# A nanobody against VirB7, one mutant at a time

The target is a putative type IV secretion system lipoprotein, VirB7, from the Bacteroidota/Chlorobiota group. Its binding site combines strand residues with neighboring loops, and the binder is a 115-residue nanobody.

Target sequence: MKRIIPAIFLMLLLTGCSRDLKAVYSNENGSPVKQGGAKPFTFEVYSELEIVKIRTYHWNDGKGSPAGDIILVGADGKERRRWNAEAKTGRNGVASAIWEAETGIILKPGRYSVKTSDDRTWSYNEASLGAGFTSIYTQK

Starting nanobody: QVQLVESGGALVQPGGSLRLSCAASGFTVRLEAMRWYRQAPGKEREWVAGMTPLDGYTSYEDSVKGRFTISRDDARNTVYLQMNSLKPEDTAVYYCNVNILGLYWGQGTQVTVSS

In silico complex, binder last:
């Protein structure tokens, strides 16, 4: 009556790819944004860390920006990885205001930077210390 | 484990100066973006000043530019906020902040500017 269906349901729950993501690095904030001069977002990894998503914000005066690439560089300034980003709708319904990359990589300890292929549309402000708005996520 | 301890808050007269300290442990301040925030009674916490890792570029909220200076002492693993020409509207609890796999705050230090 009940025992076969619960087992199948439990397997689906156990294989459920949880999308509980934690922003482990983020410089986003609520102050008004600028465009036309964002700097790379720099961060330090202290122990081996899997990152699963990088998001960049491209409000661009309410116009959004067609998605380009999100680029991870090492301390030597050399490209480590490049992803073709997917455009997402931002807050307040602005199409293509968010770029996302599914990253699924493990970072060794060290210093890294995120760049985008379109720094002109990448949002930043004084509170982000001039760096483009970036959020980096781990799964947990 | 990441810890931040602010100190140096006091009662001062308008036009006075204070230097706040943020002693950090569990990480290296030179390698992180370090920020000061403040929260006045009945208001939301607001960003005041920040410093980039390594090269140490500084950035300030408009109302404190020219009066406040963020700095760090890498040997002591400590961040400072020098506050000059203090005004009554600078009255707030001041917090040091870092984001390392999540946001960390100190417990804050009270600054009161009273005529």
């Amino acid at each position: 009556m009940k025992r076969i269906i619960p087992a199948i349901f439990l397997m689906l729950l156990l294989t459920g790819c949880s999308r509980d993501l934690k922003a482990v690095y983020s410089n986003e904030n609520g102050s008004p944004v600028k465009q036309g001069g964002a700097k790379p977002f720099t961060f330090e990894v202290y122990s081996e860390l899997e990152i699963v998503k990088i998001r960049t914000y491209h409000w661009n005066d309410g116009k959004g920006s067609p998605a380009g690439d999100i680029i991870l560089v090492g301390a030597d300034g050399k490209e480590r990885r490049r992803w073709n980003a997917e455009a997402k709708t931002g807050r307040n319904g602005v199409a293509s205001a968010i770029w996302e990359a599914e990253t699924g990589i493990i970072l060794k300890p060290g210093r890294y930077s995120v760049k985008t292929s379109d720094d002109r549309t990448w949002s930043y402000n004084e509170a982000s210390l001039g760096a483009g708005f970036t959020s980096i996520y781990t799964q947990k | 484990q990441v810890q931040l301890v602010e100190s140096g808050g006091a009662l001062v007269q308008p036009g006075g100066s204070l230097r706040l300290s943020c002693a950090a442990s569990g990480f290296t301040v030179r390698l992180e973006a370090m920020r000061w925030y403040r929260q006045a009674p009945g208001k939301e916490r607001e960003w005041v000043a920040g410093m980039t890792p390594l090269d140490g570029y500084t950035s300030y909220e408009d109302s404190v530019k020219g009066r406040f200076t963020i700095s760090r002492d890498d040997a002591r693993n400590t961040v400072y906020l020098q506050m000059n020409s203090l005004k009554p509207e600078d009255t707030a609890v001041y917090y040091c902040n870092v984001n390392i796999l999540g946001l960390y705050w100190g417990q804050g230090t009270q600054v009161t500017v009273s005529s």

Numbering runs sequentially along each chain and follows no antibody scheme. Every structure and binding effect here is calculated, and only experiments could confirm them. Each mutant is built on the baseline, the best design so far, and compared with it. Substitutions always refer to the nanobody.

## The target's loops and Arg111

What happens with Ser59 to Val in CDR2 and Gly102 to Glu in CDR3? The mutant is predicted to bind better, and both substitutions enter the baseline. Ser59 hydrogen-bonds to the backbone of target Glu126 and rests against Leu129. Valine gives up the bond but packs against both residues. Gly102 grazes target Val24, while glutamate also brushes Lys22. Extra packing and a nearby opposite charge could each help, but their effects cannot be separated.

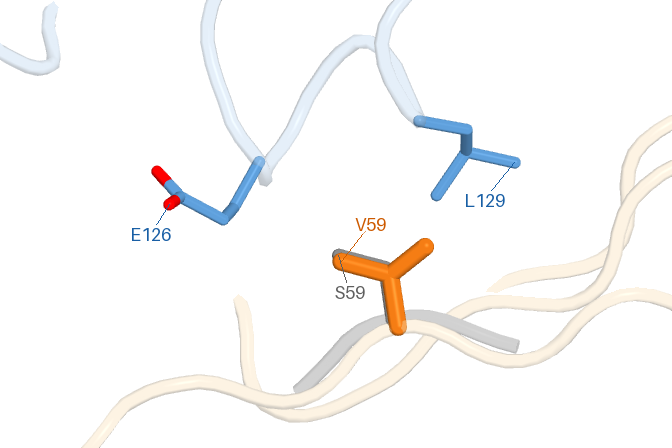
Ser59 to Val beside Glu126 and Leu129, with the old side chain gray, the new one orange and target residues blue. In every panel, a dashed line is a polar contact in that particular model; only those that persist from model to model count as bonds in the text.

How about Thr28 to Met in CDR1 with Pro53 to Leu in CDR2? The calculation strongly disfavors the pair. In the baseline, Thr28 only skims target Tyr46 and Pro53 lies against Arg111. The mutant has no reliably modelled binding position, so its contacts cannot tell us which substitution is responsible.

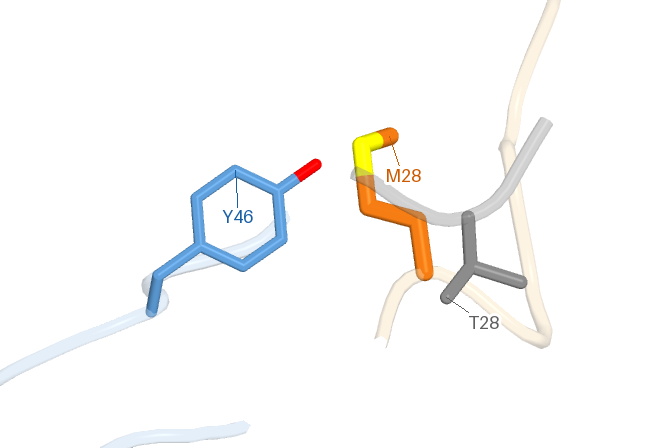
Thr28 to Met, shown with target Tyr46.

Can the interface take Leu31 to Ile in CDR1 and Leu54 to Val in CDR2? This mutant is predicted to bind much worse. Position 31 loses its backbone hydrogen bond to target Arg111 and packs on Glu44 instead, while the shorter Val54 scarcely reaches the arginine that leucine leans on. Binder Asp62 also ends up near the like-charged target Glu126. A looser hold on Arg111 is one plausible cause.

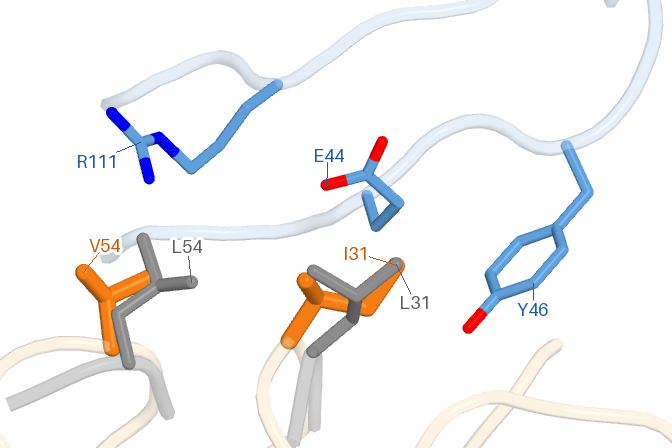
Leu31 to Ile and Leu54 to Val, with target Glu44, Tyr46 and Arg111.

## The strand around Val24 and the Arg111 patch

What do Leu31 to His and, in CDR3, Asn99 to His do together? They are disfavored by the calculation. His31 keeps the backbone bond to target Arg111. His99 retains asparagine's hydrogen bond to the target's Ser26 backbone, adds one to Val24's, and packs along Val24, Tyr25 and Ser26. Binder Glu102 even gains a salt bridge with target Lys22. These richer contacts leave the decline unexplained.

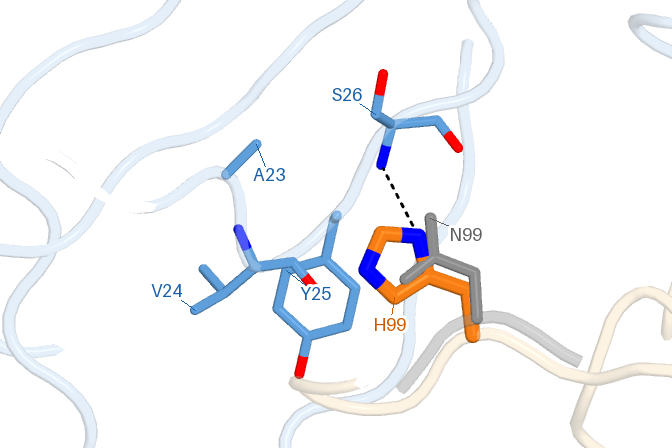
Asn99 to His beside target Ala23, Val24, Tyr25 and Ser26.

And Asn99 to Asp alone? Predicted binding gets worse. Both side chains hydrogen-bond to the backbone of target Ser26, so the contacts offer no explanation. Aspartate is nearly the same shape but charged, and shedding its surrounding water may cost more.

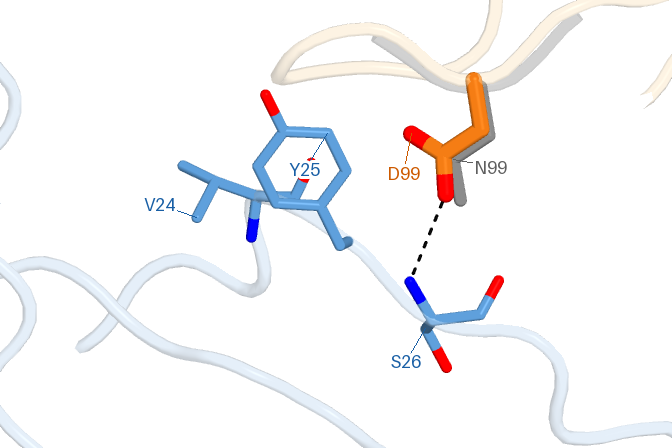
Asn99 to Asp, with target Val24, Tyr25 and Ser26.

How does CDR2 respond to Pro53 to Gly? The calculation finds essentially no difference, and the baseline stays. Proline packs against target Arg111, whereas glycine hardly meets it. That contact seems to contribute little, which suggests that losing the proline ring is not enough to explain the earlier Thr28 to Met, Pro53 to Leu result.

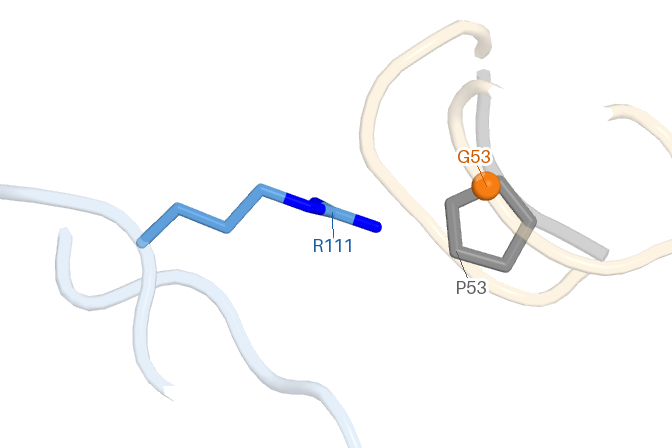
Pro53 to Gly next to target Arg111.

What comes of Leu31 to Met with Arg35 to Asn, both in CDR1? The mutant is predicted to bind worse. Met31 preserves the backbone bond to target Arg111, and the salt bridge from binder Glu102 to Lys22 appears again. Arg35, however, is long enough to hydrogen-bond to the target's Ala127 backbone and pack on Leu129, while asparagine only grazes them. Lost reach is a likely factor, though methionine may share the cost.

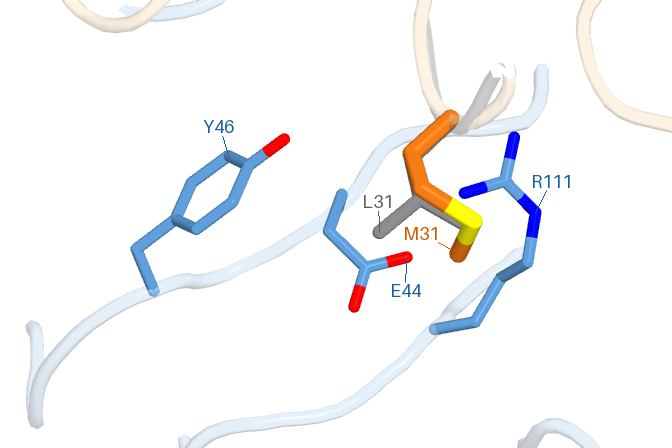
Leu31 to Met, with target Glu44, Tyr46 and Arg111.

## CDR3, Tyr46 and the surrounding contacts

Does Ile100 to Val in CDR3 make a difference? It is favored by the calculation and joins the baseline. Valine, one methyl group smaller, still packs against target Tyr46, and binder Glu102 forms the salt bridge with Lys22. The smaller side chain may let CDR3 settle more comfortably. Since that bridge also turns up in disfavored mutants, it is no guarantee of improvement.

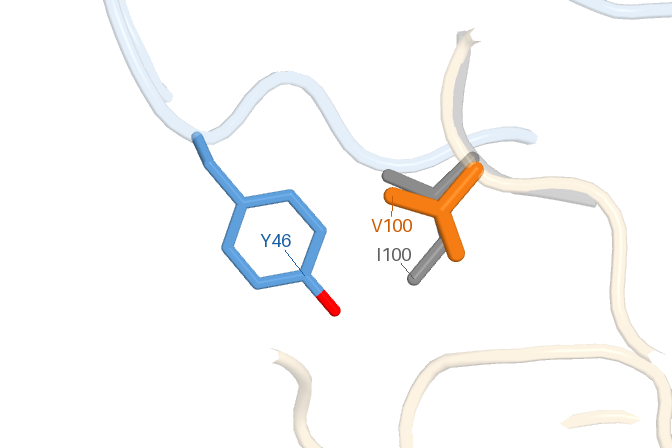
Ile100 to Val against target Tyr46.

What about Asn99 to Ile together with Val100 to Met? Predicted binding falls sharply. Isoleucine touches target Ser26, but its nonpolar side chain cannot make asparagine's hydrogen bond. Met100 still lies on Tyr46, while binder Arg35 loses its packing on target Leu129. The missing bond, the longer side chain at 100, or both may unsettle the fit.

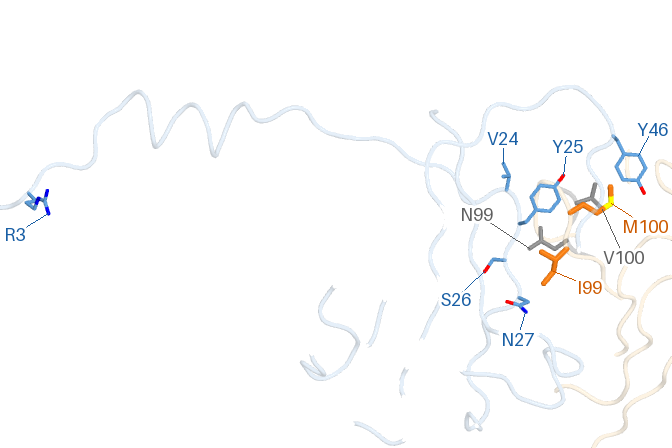
Asn99 to Ile and Val100 to Met, with target residues including Ser26 and Tyr46.

How does CDR3 fare with Leu101 to Ala and Leu103 to Val? The pair is heavily disfavored by the calculation. Ala101 keeps the backbone-to-backbone hydrogen bond with target Val24 but loses leucine's packing on Val24 and Tyr25. Position 103 has no persistent target contact in either form. The lost hydrophobic packing is the likelier cause, although Val103 could affect the loop indirectly.

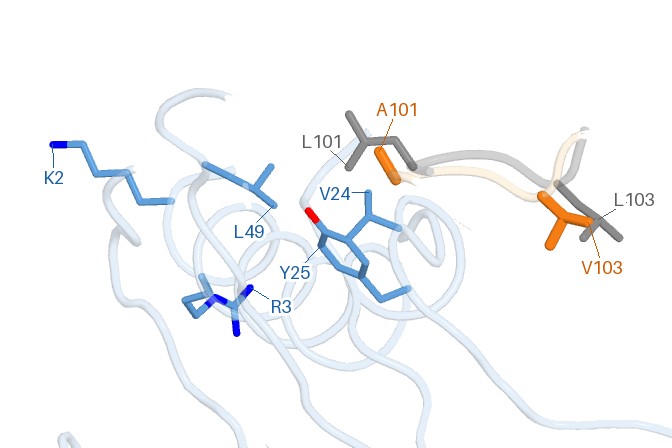
Leu101 to Ala and Leu103 to Val, with target residues including Val24, Tyr25 and Leu49.

What if Leu31 to Met is paired with Thr52 to Leu in CDR2? The mutant is predicted to bind far worse. In the baseline, Leu31 now packs on target Glu44 as well as bonding to Arg111, and Thr52 sits against Leu129. The mutant cannot be placed on the target with confidence. Leucine might crowd position 52, but there are no trustworthy contacts to check.

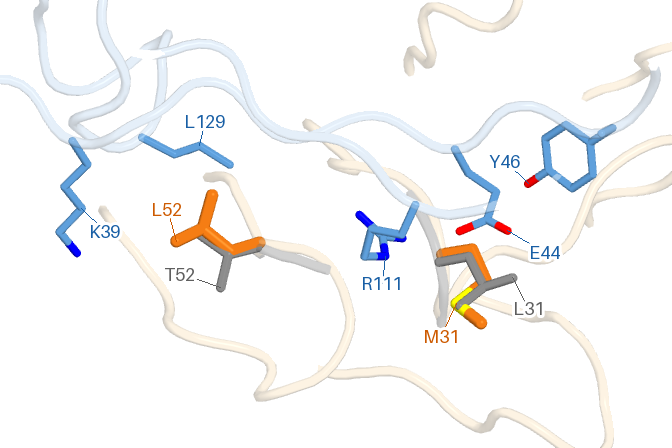
Leu31 to Met and Thr52 to Leu, with target residues including Glu44, Arg111 and Leu129.

Does Asn99 to Asp behave differently now that Val100 is its neighbor? It is again disfavored by the calculation. The hydrogen bond to the target's Ser26 backbone survives, binder Lys65 gains a salt bridge with target Glu126, and binder Leu101 picks up packing on Leu49. None of this accounts for the drop.

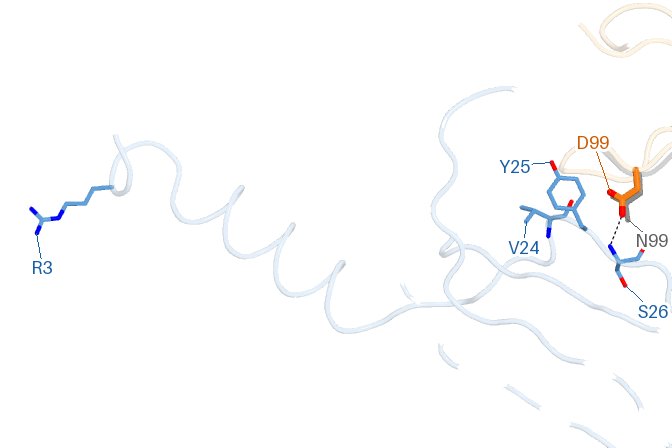
Asn99 to Asp, with target Arg3, Val24, Tyr25 and Ser26.

## The loop around Leu129 and the rest of the site

What does Val59 to Tyr do in CDR2? The mutant is predicted to bind better and becomes the baseline. Tyrosine keeps valine's packing on target Glu126 and Leu129, extends it to Gly130, and hydrogen-bonds to Lys39 and the Leu129 backbone. A broad ring with a hydroxyl seems well suited to this partly polar surface. The gain comes despite binder Asn99 losing its bond to target Ser26 and binder Leu101 losing its backbone bond to Val24.

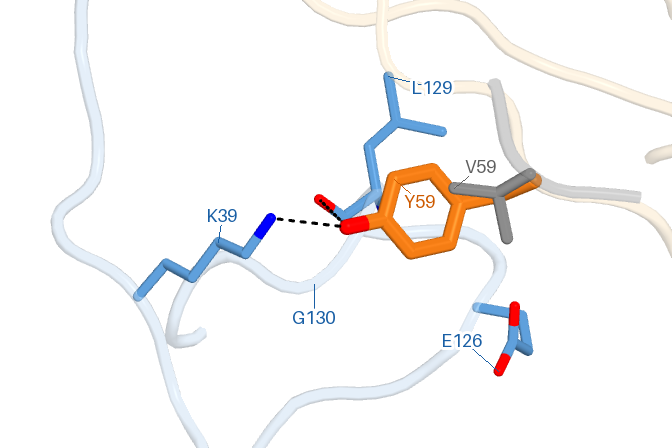
Val59 to Tyr among target Lys39, Glu126, Leu129 and Gly130.

How does Asn99 to Asp fare with Tyr59 present? Predicted binding is about unchanged, so asparagine stays. Asn99 now only brushes target Val24, Tyr25 and Ser26, and aspartate restores the hydrogen bond to the Ser26 backbone. Regaining it may offset a cost of the charge, a cost that would go unpaid in the earlier baselines where asparagine already makes the bond.

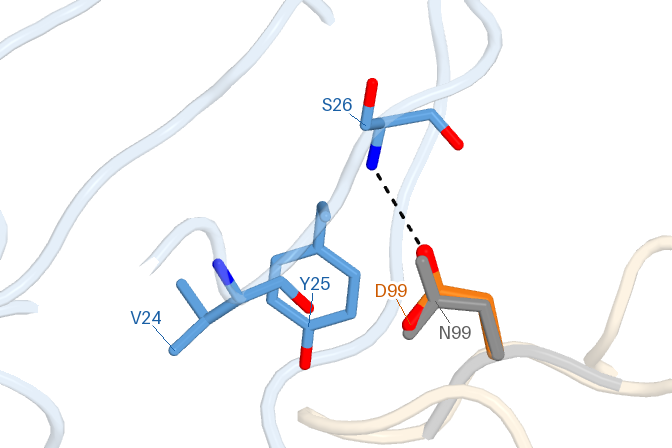
Asn99 to Asp alongside target Val24, Tyr25 and Ser26.

What follows from Tyr59 to Pro with Leu101 to Trp? The calculation disfavors this mutant by a wide margin. Proline retains only the packing on target Leu129, losing tyrosine's hydrogen bonds and wider coverage. Trp101 regains the backbone bond to target Val24 and packs there, but loses Tyr25. Framework Trp47 of the binder gains contact with Leu129, apparently too little to compensate. Either substitution could drive the loss.

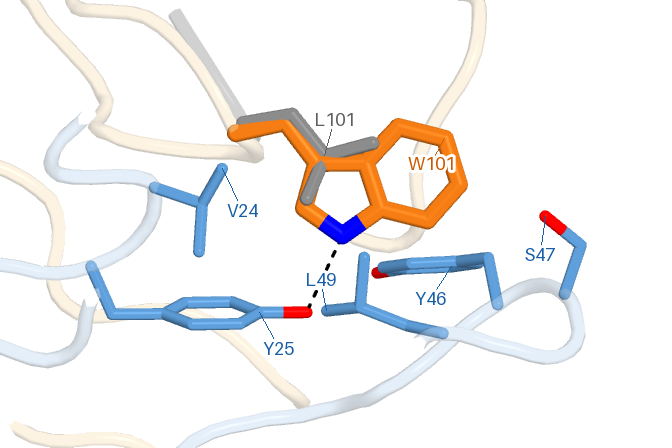
Leu101 to Trp, with target residues including Val24, Tyr25 and Leu49.

How do Leu31 to His and Thr52 to Ile combine? They are predicted to weaken binding. His31 holds the backbone bond to target Arg111 but loses the packing on Glu44, and binder Pro53 slips off Arg111. Ile52 packs on target Leu129 as threonine does, joined by binder Trp47. Poorer packing near position 31 may matter, though neither substitution is tested alone.

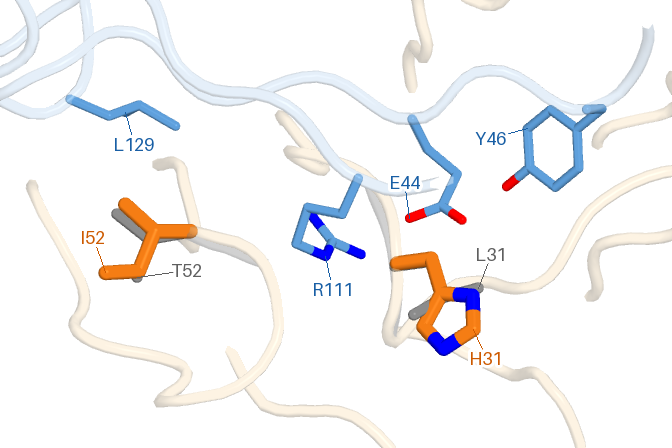
Leu31 to His and Thr52 to Ile, with target Glu44, Tyr46, Arg111 and Leu129.

What is the effect of Tyr59 to Gln? This mutant is predicted to bind much worse. Glutamine still packs on target Glu126 and Leu129, but loses the Gly130 contact and the hydrogen bonds to Lys39 and the Leu129 backbone. Polarity alone seems insufficient, and tyrosine's reach and rigid ring probably matter too.

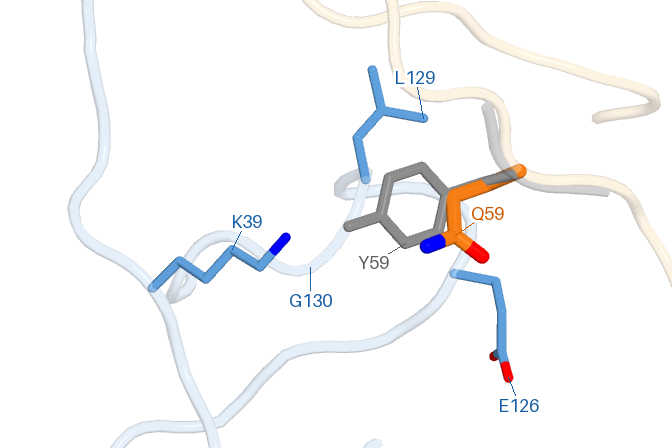
Tyr59 to Gln, with target Lys39, Glu126, Leu129 and Gly130.

## What the site asks of a binder

The best design carries Ser59 to Tyr, Ile100 to Val and Gly102 to Glu. It is predicted to bind far better than the starting nanobody, with a confidently modelled interface.

Its sequence: QVQLVESGGALVQPGGSLRLSCAASGFTVRLEAMRWYRQAPGKEREWVAGMTPLDGYTYYEDSVKGRFTISRDDARNTVYLQMNSLKPEDTAVYYCNVNVLELYWGQGTQVTVSS

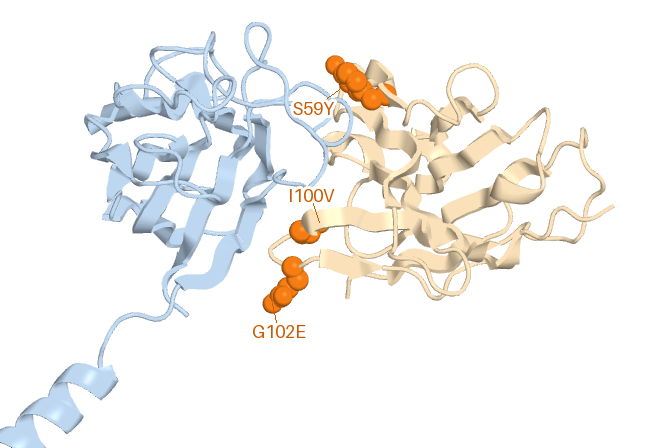
The whole complex, with the target pale blue, the nanobody pale orange and side chains that differ from the start as orange spheres.

At binder position 59, the predictions favor tyrosine, which covers the target's Glu126 to Gly130 loop and reaches Lys39. Binder Arg35, Trp47 and Thr52 support that loop, with a long hydrogen-bond donor at 35 and a small residue at 52.

In CDR3, they favor a compact valine at 100 against target Tyr46, leucine at 101 against Val24 and Tyr25, and glutamate at 102 opposite Lys22. No replacement tried for Asn99 improves on it. Elsewhere, binder Leu31 and Leu54 hold target Arg111, and binder Glu32 hydrogen-bonds to Tyr46, though that glutamate is never varied.

The calculations argue against glutamine at 59 and give no reason to put aspartate at 99. They also disfavor mutants that replace Leu31 or Leu101, shorten Arg35 or Leu54, or enlarge Thr52, although those warnings all come from paired substitutions.